Side-chain replacements in an antibody Fv against a pilus assembly protein

Target, a pilus assembly protein from Gammaproteobacteria: MKVLFDLNILLDVMQQREAFYAASAAALSKSLNKECEGLVPGRAVTTLHYLLSRYTNKQKADEGIDFLLDHFVVVNAESDVFRNARQLAMKDFEDAVVASIAAKAGCDVIVTRNINDFKQSPVPALLPQEFLERLS

Starting Fv, with its heavy and light chains each numbered sequentially: VH: EVQLVQSGAEVKKPGASVKVSCKASGYDILLDYIHWVRQAPGQGLEWIGYIKILDGKTTYARKFQGRVTMTADTSTSTVYMELSSLRSEDTAVYYCARGNLFFAHVLRYWGQGTLVTVSS VL: DVQVTQSPSSLSASVGDRVTITCRSSQSLLDSFGVNLLSWYLHKPGKAPQLLIYEASNRASGVPDRFSGSGSGTDFTLTISSLQPEDFATYYCQQYRYTPFTFGQGTKVEIK

Predicted starting complex, target first:
Amino acid sequence: MKVLFDLNILLDVMQQREAFYAASAAALSKSLNKECEGLVPGRAVTTLHYLLSRYTNKQKADEGIDFLLDHFVVVNAESDVFRNARQLAMKDFEDAVVASIAAKAGCDVIVTRNINDFKQSPVPALLPQEFLERLS
Amino acid sequence: EVQLVQSGAEVKKPGASVKVSCKASGYDILLDYIHWVRQAPGQGLEWIGYIKILDGKTTYARKFQGRVTMTADTSTSTVYMELSSLRSEDTAVYYCARGNLFFAHVLRYWGQGTLVTVSS
Amino acid sequence: DVQVTQSPSSLSASVGDRVTITCRSSQSLLDSFGVNLLSWYLHKPGKAPQLLIYEASNRASGVPDRFSGSGSGTDFTLTISSLQPEDFATYYCQQYRYTPFTFGQGTKVEIK
């Protein structure tokens, strides 16, 4: 199973978002244990570094990026992805780009907490708990 | 929600070994650093070491080098600490505690403790 | 090994009192990124330790705001601004800059 992890799942773990940490950590762990192939969008790399630098420190930001690069496949967007995202009936352009990256990479699911934002996505979106149930 | 559940109390003779388990309930421990800390009767807290679950690397306090082994079974979300060549001064409550990948040595969650008694 | 020494070893106080506990390290706990690698824990008999403060001054999630940490380098302070009945416990600082990650010897806070 190929899985695209949305940025909020990574932030839940890296910023210790207590309400969401356990489910998001368990979802990421399935990729780390090789129970699925975990992909992340390239924009998540730069956004994570910015957010961790601002709200923790540069050392944690550098470590977070190294962790991401060591354990996940980073998938970038070219012009065709952005053109496809513009044609999707999705409200948020960033989420449309995520959905288009997932589709082009052949992902089976997107794991995100923003399910409503992905209703029109060509790749199904699952909450972390729904994803964990799918794999069990 | 997230719990660390340790194995039950143990009574051992000097020279024996003890293996204490620490199981993460409901979640995988793969992103965790699991530390072990003990408290002998009437004494303060003493740090023993940790294991980084993701790669299995361990760091032990010099006092315990050669007597302690920490291992993890990621399939059951369980960490083990084995202490060998037990002495009476090893009588203590042993705690597992978890940090995560980005706050590895900040021990936010603790197991309930396991009493190990070493007596002849 | 880095030694961490708490003062006082014990104290008696009344509910509502301001309580101050100090922790002195034999080496600086300030890392190259300007972060002080010191935590404070609360421990009651028969219960697991509870994290109060990390990085010298950051309050852990769920910890009441009457707890605060301060200090830098070698000298650190835990302050309880208005002591409550549930704060009756032993308090430990722990340095985590250098292995082994040593605890202070503890400060027992007793109600008068």
């Amino acid at each position: 199973m190929k899985v695209l992890f949305d940025l909020n799942i990574l932030l839940d773990v890296m910023q210790q978002r207590e309400a969401f940490y356990a489910a998001s950590a368990a979802a990421l762990s399935k990729s780390l244990n090789k129970e699925c192939e975990g992909l992340v969008p390239g924009r998540a790399v730069t956004t994570l570094h910015y957010l961790l630098s601002r709200y923790t420190n540069k050392q944690k930001a550098d470590e977070g990026i190294d962790f991401l690069l060591d354990h996940f496949v980073v998938v970038n967007a070219e012009s065709d992805v952005f053109r496809n995202a513009r044609q999707l009936a999705m409200k948020d352009f960033e989420d449309a780009v995520v959905a288009s990256i997932a589709a082009k990479a052949g992902c089976d699911v997107i794991v995100t907490r923003n399910i409503n934002d992905f209703k029109q996505s060509p790749v199904p979106a699952l909450l972390p708990q729904e994803f964990l149930e799918r794999l069990s | 929600e997230v719990q660390l559940v340790q194995s039950g109390a143990e009574v051992k003779k000097p020279g024996a070994s003890v293996k204490v388990s620490c199981k993460a309930s409901g979640y995988d421990i793969l992103l965790d650093y699991i530390h072990w800390v003990r408290q002998a009767p009437g004494q303060g807290l003493e740090w023993i070491g940790y294991i980084k679950i993701l790669d299995g690397k361990t760091t032990y306090a010099r006092k315990f080098q050669g007597r302690v082994t920490m291992t993890a079974d990621t399939s059951t979300s369980t960490v083990y600490m084995e202490l060998s060549s037990l002495r009476s001064e090893d009588t203590a409550v042993y705690y597992c505690a978890r940090g995560n990948l980005f706050f590895a040595h900040v021990l936010r969650y603790w197991g309930q403790g396991t009493l190990v008694t070493v007596s002849s | 090994d880095v030694q961490v020494t708490q003062s006082p070893s014990s104290l008696s106080a009344s509910v509502g009192d301001r309580v101050t506990i100090t922790c002195r390290s034999s080496q600086s706990l300030l890392d190259s990124f300007g972060v002080n690698l010191l935590s404070w824990y609360l421990h009651k008999p028969g219960k697991a330790p509870q994290l109060l403060i990390y990085e010298a001054s950051n309050r852990a999630s769920g910890v009441p705001d009457r707890f605060s940490g301060s200090g830098s380098g070698t000298d650190f302070t835990l302050t309880i601004s208005s002591l409550q009945p549930e704060d009756f416990a032993t308090y430990y600082c722990q340095q985590y800059r250098y292995t082994p990650f040593t605890f202070g010897q503890g400060t027992k806070v007793e109600i008068k």

All structures and binding outcomes were computational predictions, and none was measured.

1. The first candidate, heavy p.Asn100Gly in CDR-H3, was predicted to bind about as strongly as the starting design. Asn100 had hydrogen-bonded to target Gln16 and rested against both it and target Tyr21, whereas glycine only grazed Gln16. A salt bridge appeared between light Glu55 and target Lys60, perhaps offsetting the loss. The replacement was not kept.

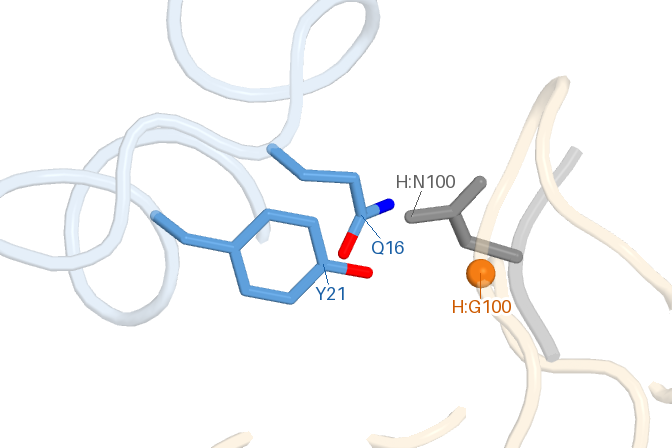
Heavy p.Asn100Gly beside target Gln16 and Tyr21, with the old side chain gray, the new one orange and target residues blue. These views use one predicted model apiece and draw its polar contacts as dashes; the discussion ignores those that don't recur across predictions.

2. The light p.Phe33Tyr form was predicted to grip the target more tightly. This CDR-L1 phenylalanine had touched target Gln59; tyrosine kept that contact, reached target Lys58 and hydrogen-bonded to target Asp62. Elsewhere, heavy Asn100 lost its packing and the light Glu55 salt bridge appeared again. The likeliest benefit was the added hydroxyl, a good donor for a carboxylate. This became the best design so far.

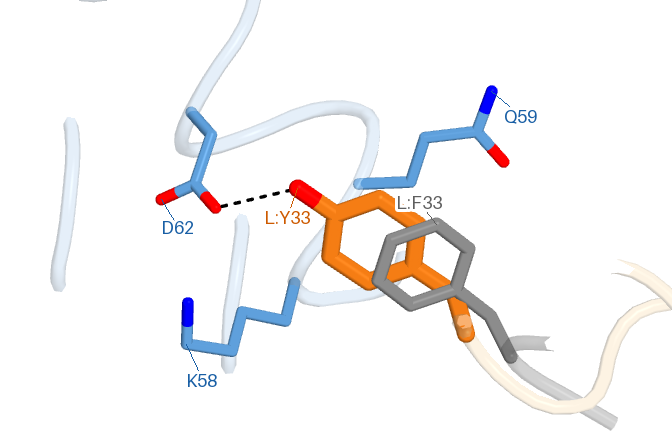
Light p.Phe33Tyr beside target Lys58, Gln59 and Asp62.

3. Heavy p.Phe102Tyr + light p.Tyr33Asn appeared to impair predicted binding severely and was dropped. Heavy Phe102 in CDR-H3 had nestled among target Met14, Lys60, Glu63 and Gly64, where a hydroxyl may have been hard to bury. The short asparagine probably could not reproduce the contacts of light Tyr33. No reliable bound structure emerged to test either explanation.

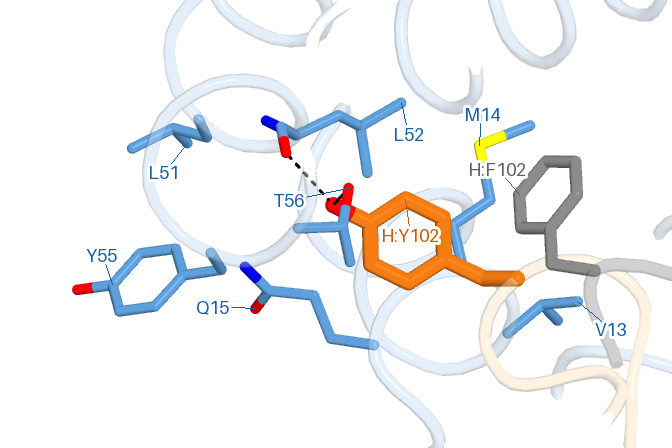
Heavy p.Phe102Tyr among target residues including Val13, Met14, Leu52 and Thr56.

4. The heavy p.Leu101Trp candidate seemed, in the model, to bind far less strongly than the best design so far. Leu101 in CDR-H3 had lain against target Phe67. The new complex could not be placed with confidence, but the much larger indole plausibly crowded a hydrophobic contact that suited leucine. Leucine stayed.

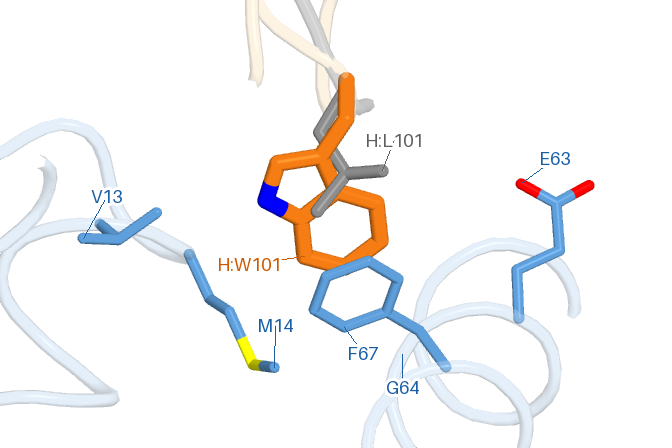
Heavy p.Leu101Trp near target Val13, Met14, Glu63, Gly64 and Phe67.

5. With heavy p.Asn100Gln + heavy p.Phe102Tyr, the computed grip was much looser, and neither replacement was kept. Glutamine lengthened a side chain that had already reached target Gln16, while tyrosine added a polar group near target Met14. The new contacts were uncertain. Heavy Tyr102 had now featured in two large setbacks, which cast suspicion on it, although it was never tested alone.

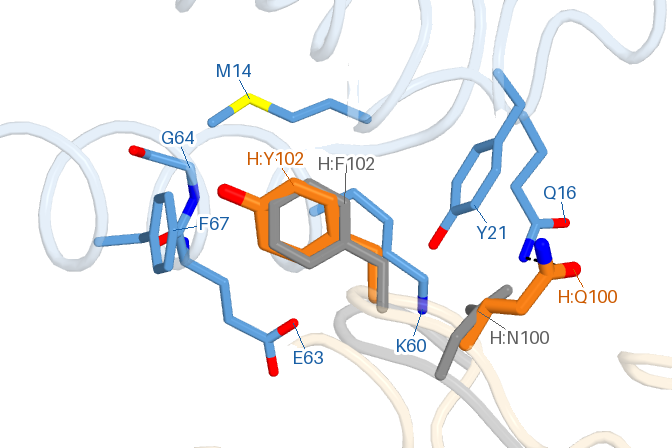
Heavy p.Asn100Gln + heavy p.Phe102Tyr with target residues including Met14, Gln16, Tyr21 and Lys60.

6. Heavy p.Leu31Arg + heavy p.Phe103Gly was predicted to impair binding greatly and was set aside. Leu31 in CDR-H1 had occupied a nonpolar patch formed by target Ala25, Leu32 and Phe67, an unlikely home for a charge. Glycine removed the CDR-H3 ring that had leaned on target Gln16 and Lys60. Either change could have been responsible, and the model offered no dependable binding geometry.

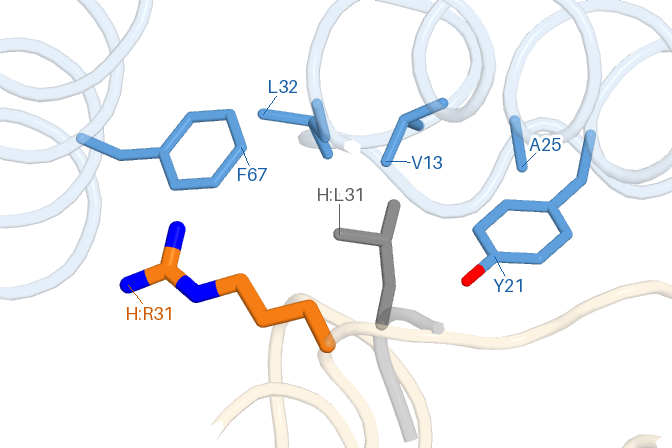
Heavy p.Leu31Arg, overlaid on the earlier design's pose, near target Ala25, Leu32 and Phe67.

7. The candidate with heavy p.Asp28Asn + light p.Asp31Leu + light p.Tyr33Gln was expected to bind far more weakly than the best design so far, which stood. Heavy Asp28 had only brushed target Ser29, as light Asp31 had target Gln59. Light Tyr33 had more to lose, including its hydrogen bond to target Asp62. Its removal was a plausible cause, but three simultaneous changes and an uncertain complex left the question open.

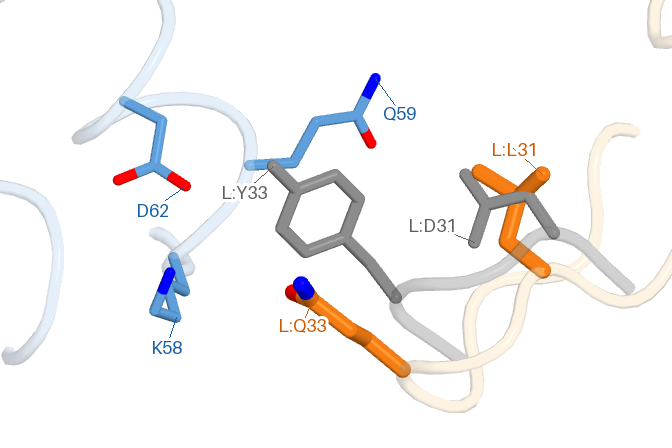
Light p.Asp31Leu + light p.Tyr33Gln, overlaid on the earlier design's pose, near target Lys58, Gln59 and Asp62.

8. The heavy p.Asn100Thr + heavy p.Phe103Tyr + light p.Asp31Asn form was modelled as gripping more tightly, and all three replacements were carried forward. Heavy Thr100 preserved the hydrogen bond to target Gln16, and heavy Tyr103 still lay against target Gln16 and Lys60. Light Asn31 in CDR-L1 turned a marginal contact with target Gln59 into a hydrogen bond, possibly because an amide can donate as well as accept. That bond may have helped, though its contribution was not isolated. Meanwhile, heavy Phe102 lost its backbone hydrogen bond to target Lys60.

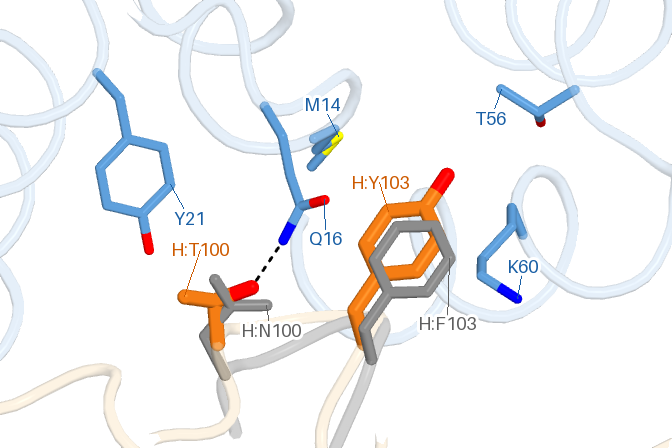
Heavy p.Asn100Thr + heavy p.Phe103Tyr with target Met14, Gln16, Tyr21, Thr56 and Lys60.

9. Heavy p.Arg98Tyr + heavy p.Tyr109Leu appeared to improve predicted binding, and both were kept. The contacts of these CDR-H3 residues did not explain why: position 98 skimmed target Tyr21 before and after, and position 109 lost its faint contact with target Glu18. The effect may have been indirect. Heavy Tyr27 gained packing with target Ala23 and Ala26 and a hydrogen bond to target Gln129, although heavy Leu30 and Leu31 parted from target Leu32 and Phe67, respectively.

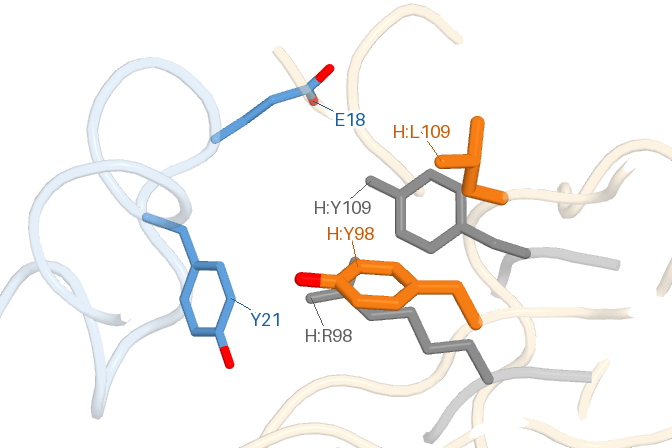
Heavy p.Arg98Tyr + heavy p.Tyr109Leu beside target Glu18 and Tyr21.

10. The heavy p.Leu30Phe candidate was predicted to bind less strongly than the best design so far and was not kept. The ring met the same target residues as leucine, Ser29 and Asn33, while nearby heavy Tyr27 lost its contacts with target Ala26, Gln129 and Leu132. The extra bulk may have shifted CDR-H1 without gaining anything in return.

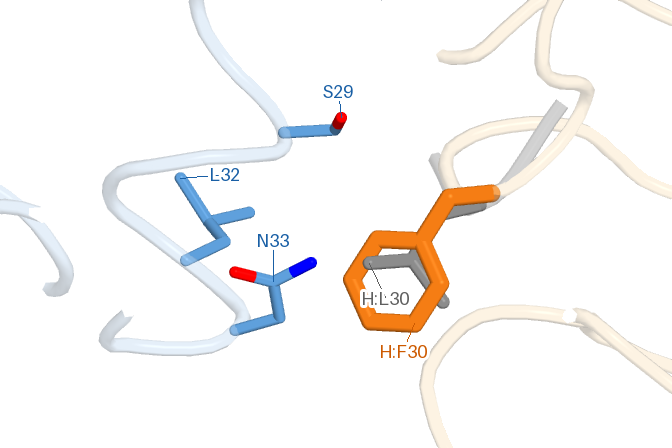
Heavy p.Leu30Phe beside target Ser29, Leu32 and Asn33.

11. The heavy p.Asp28Pro + heavy p.Phe102Leu form had a tighter predicted grip and became the best design so far. Position 28 in CDR-H1 exchanged a salt bridge with target Lys30 for packing against target Ala22, Ala25 and Ala26, a helical surface seemingly suited to proline's compact, nonpolar ring. Heavy Leu102 gave up target Val13 and Phe67 but reached Leu52 and retained Met14, Lys60, Glu63 and Gly64. Heavy Leu30 and Leu31 recovered their hydrophobic partners, while heavy Tyr27 traded its recent gains for target Tyr21. Neither replacement could be credited alone.

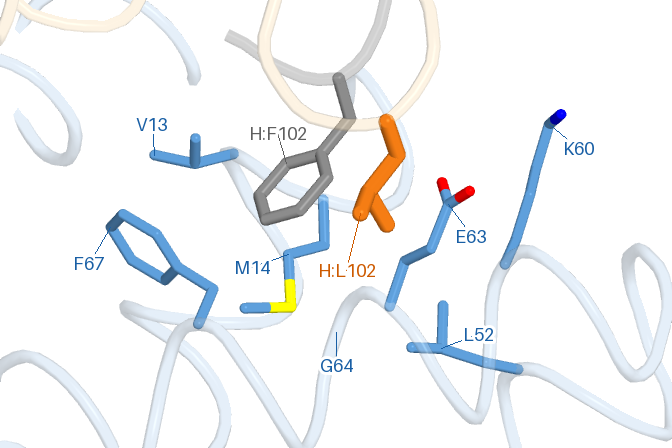
Heavy p.Phe102Leu among target residues including Met14, Leu52, Lys60 and Phe67.

12. Heavy p.Leu54Ala + heavy p.Leu101Val + light p.Tyr33Met sharply impaired computed binding and was discarded. Heavy Leu54 in CDR-H2 had contacted target Leu32 and His71, and heavy Leu101 had contacted target Met14 and Phe67. Shorter side chains may have left gaps there, and methionine lacked the hydroxyl that had engaged target Asp62. Without a trustworthy model of the complex, these remained inferences.

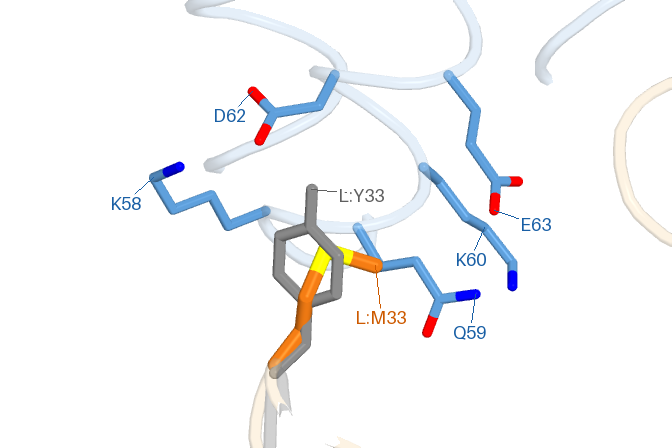
Light p.Tyr33Met, overlaid on the earlier design's pose, near target Lys58, Gln59 and Asp62.

13. The heavy p.Tyr98Arg candidate seemed, by prediction, to bind more strongly than the best design so far and was adopted. Tyrosine had by then no lasting contact with the target, whereas the long, flexible arginine hydrogen-bonded to target Tyr21. This apparently outweighed the contacts that heavy Tyr27 and Asp32 lost with the same residue. The benefit of restoring arginine hinted that Tyr98 had not driven the gain in candidate 9, although the surrounding sequence had since changed.

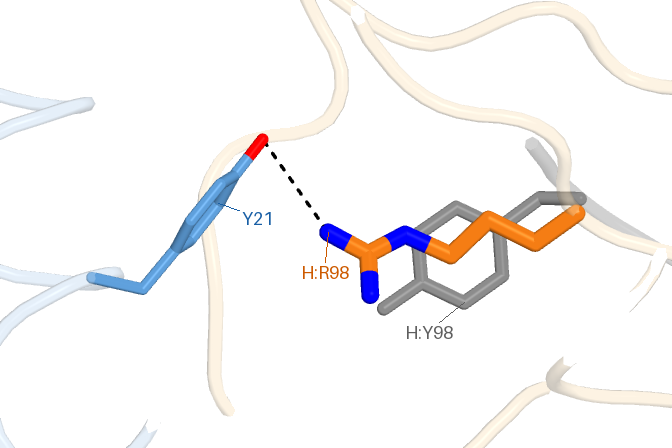
Heavy p.Tyr98Arg beside target Tyr21.

14. The heavy p.Tyr103Leu form was predicted to grip about as tightly as the best design so far and was not adopted. Leucine stayed against target Lys60 but no longer reached target Gln16, which also lost its hydrogen bond with heavy Thr100. The contacts did not explain why these losses cost so little; perhaps covering the lysine's hydrocarbon stem mattered more than having a ring.

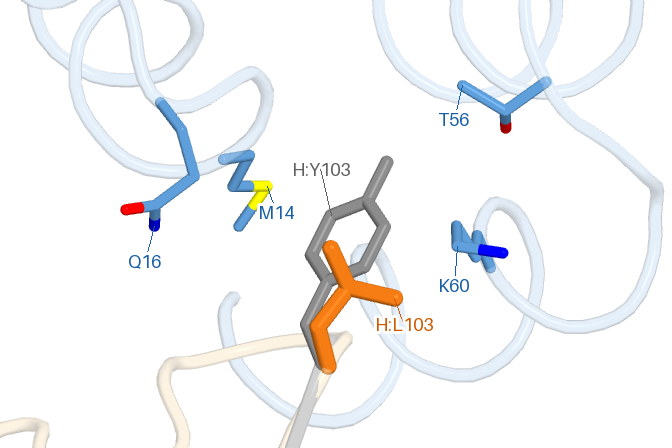
Heavy p.Tyr103Leu with target Met14, Gln16, Thr56 and Lys60.

The best design overall was candidate 13, predicted to bind far better than the start. It carried heavy p.Asp28Pro + p.Asn100Thr + p.Phe102Leu + p.Phe103Tyr + p.Tyr109Leu and light p.Asp31Asn + p.Phe33Tyr.

Final Fv: VH: EVQLVQSGAEVKKPGASVKVSCKASGYPILLDYIHWVRQAPGQGLEWIGYIKILDGKTTYARKFQGRVTMTADTSTSTVYMELSSLRSEDTAVYYCARGTLLYAHVLRLWGQGTLVTVSS VL: DVQVTQSPSSLSASVGDRVTITCRSSQSLLNSYGVNLLSWYLHKPGKAPQLLIYEASNRASGVPDRFSGSGSGTDFTLTISSLQPEDFATYYCQQYRYTPFTFGQGTKVEIK

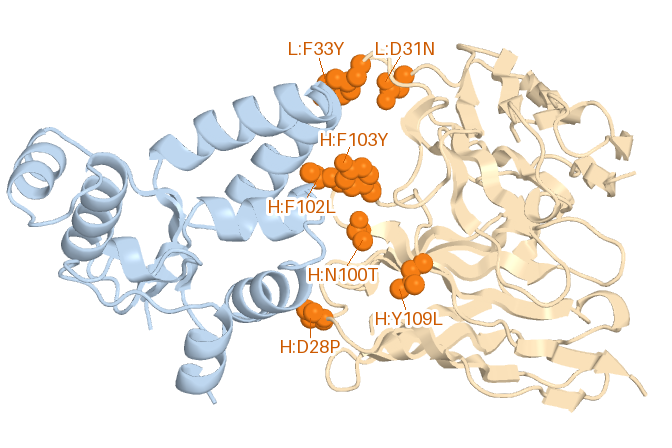
The whole final complex, with the target pale blue, the binder pale orange and side chains that differ from the start as orange spheres.

Against this target, the predictions favored moderately sized nonpolar side chains on the hydrophobic helical surfaces. Heavy Pro28 covered the target's alanine patch, heavy Leu30 and Leu31 covered target Leu32 and Phe67, and heavy Leu101 and Leu102 gathered around target Met14. Nearby, they favored hydrogen-bonding groups, most clearly light Tyr33 for target Asp62 and heavy Arg98 for target Tyr21, each supported by a single replacement. Light Asn31 and Glu55 added polar links to target Gln59 and Lys60. Heavy positions 100 and 103 were more tolerant, the former accepting small or short polar residues and the latter a ring or leucine.

The predictions argued against enlarging heavy Leu30 or Leu101 to an aromatic residue. Less certainly, because the changes came in combinations, they also disfavored a hydroxyl at heavy 102, a charge at heavy 31, glycine at heavy 103, shorter side chains at heavy 54 and 101, and the loss of light Tyr33.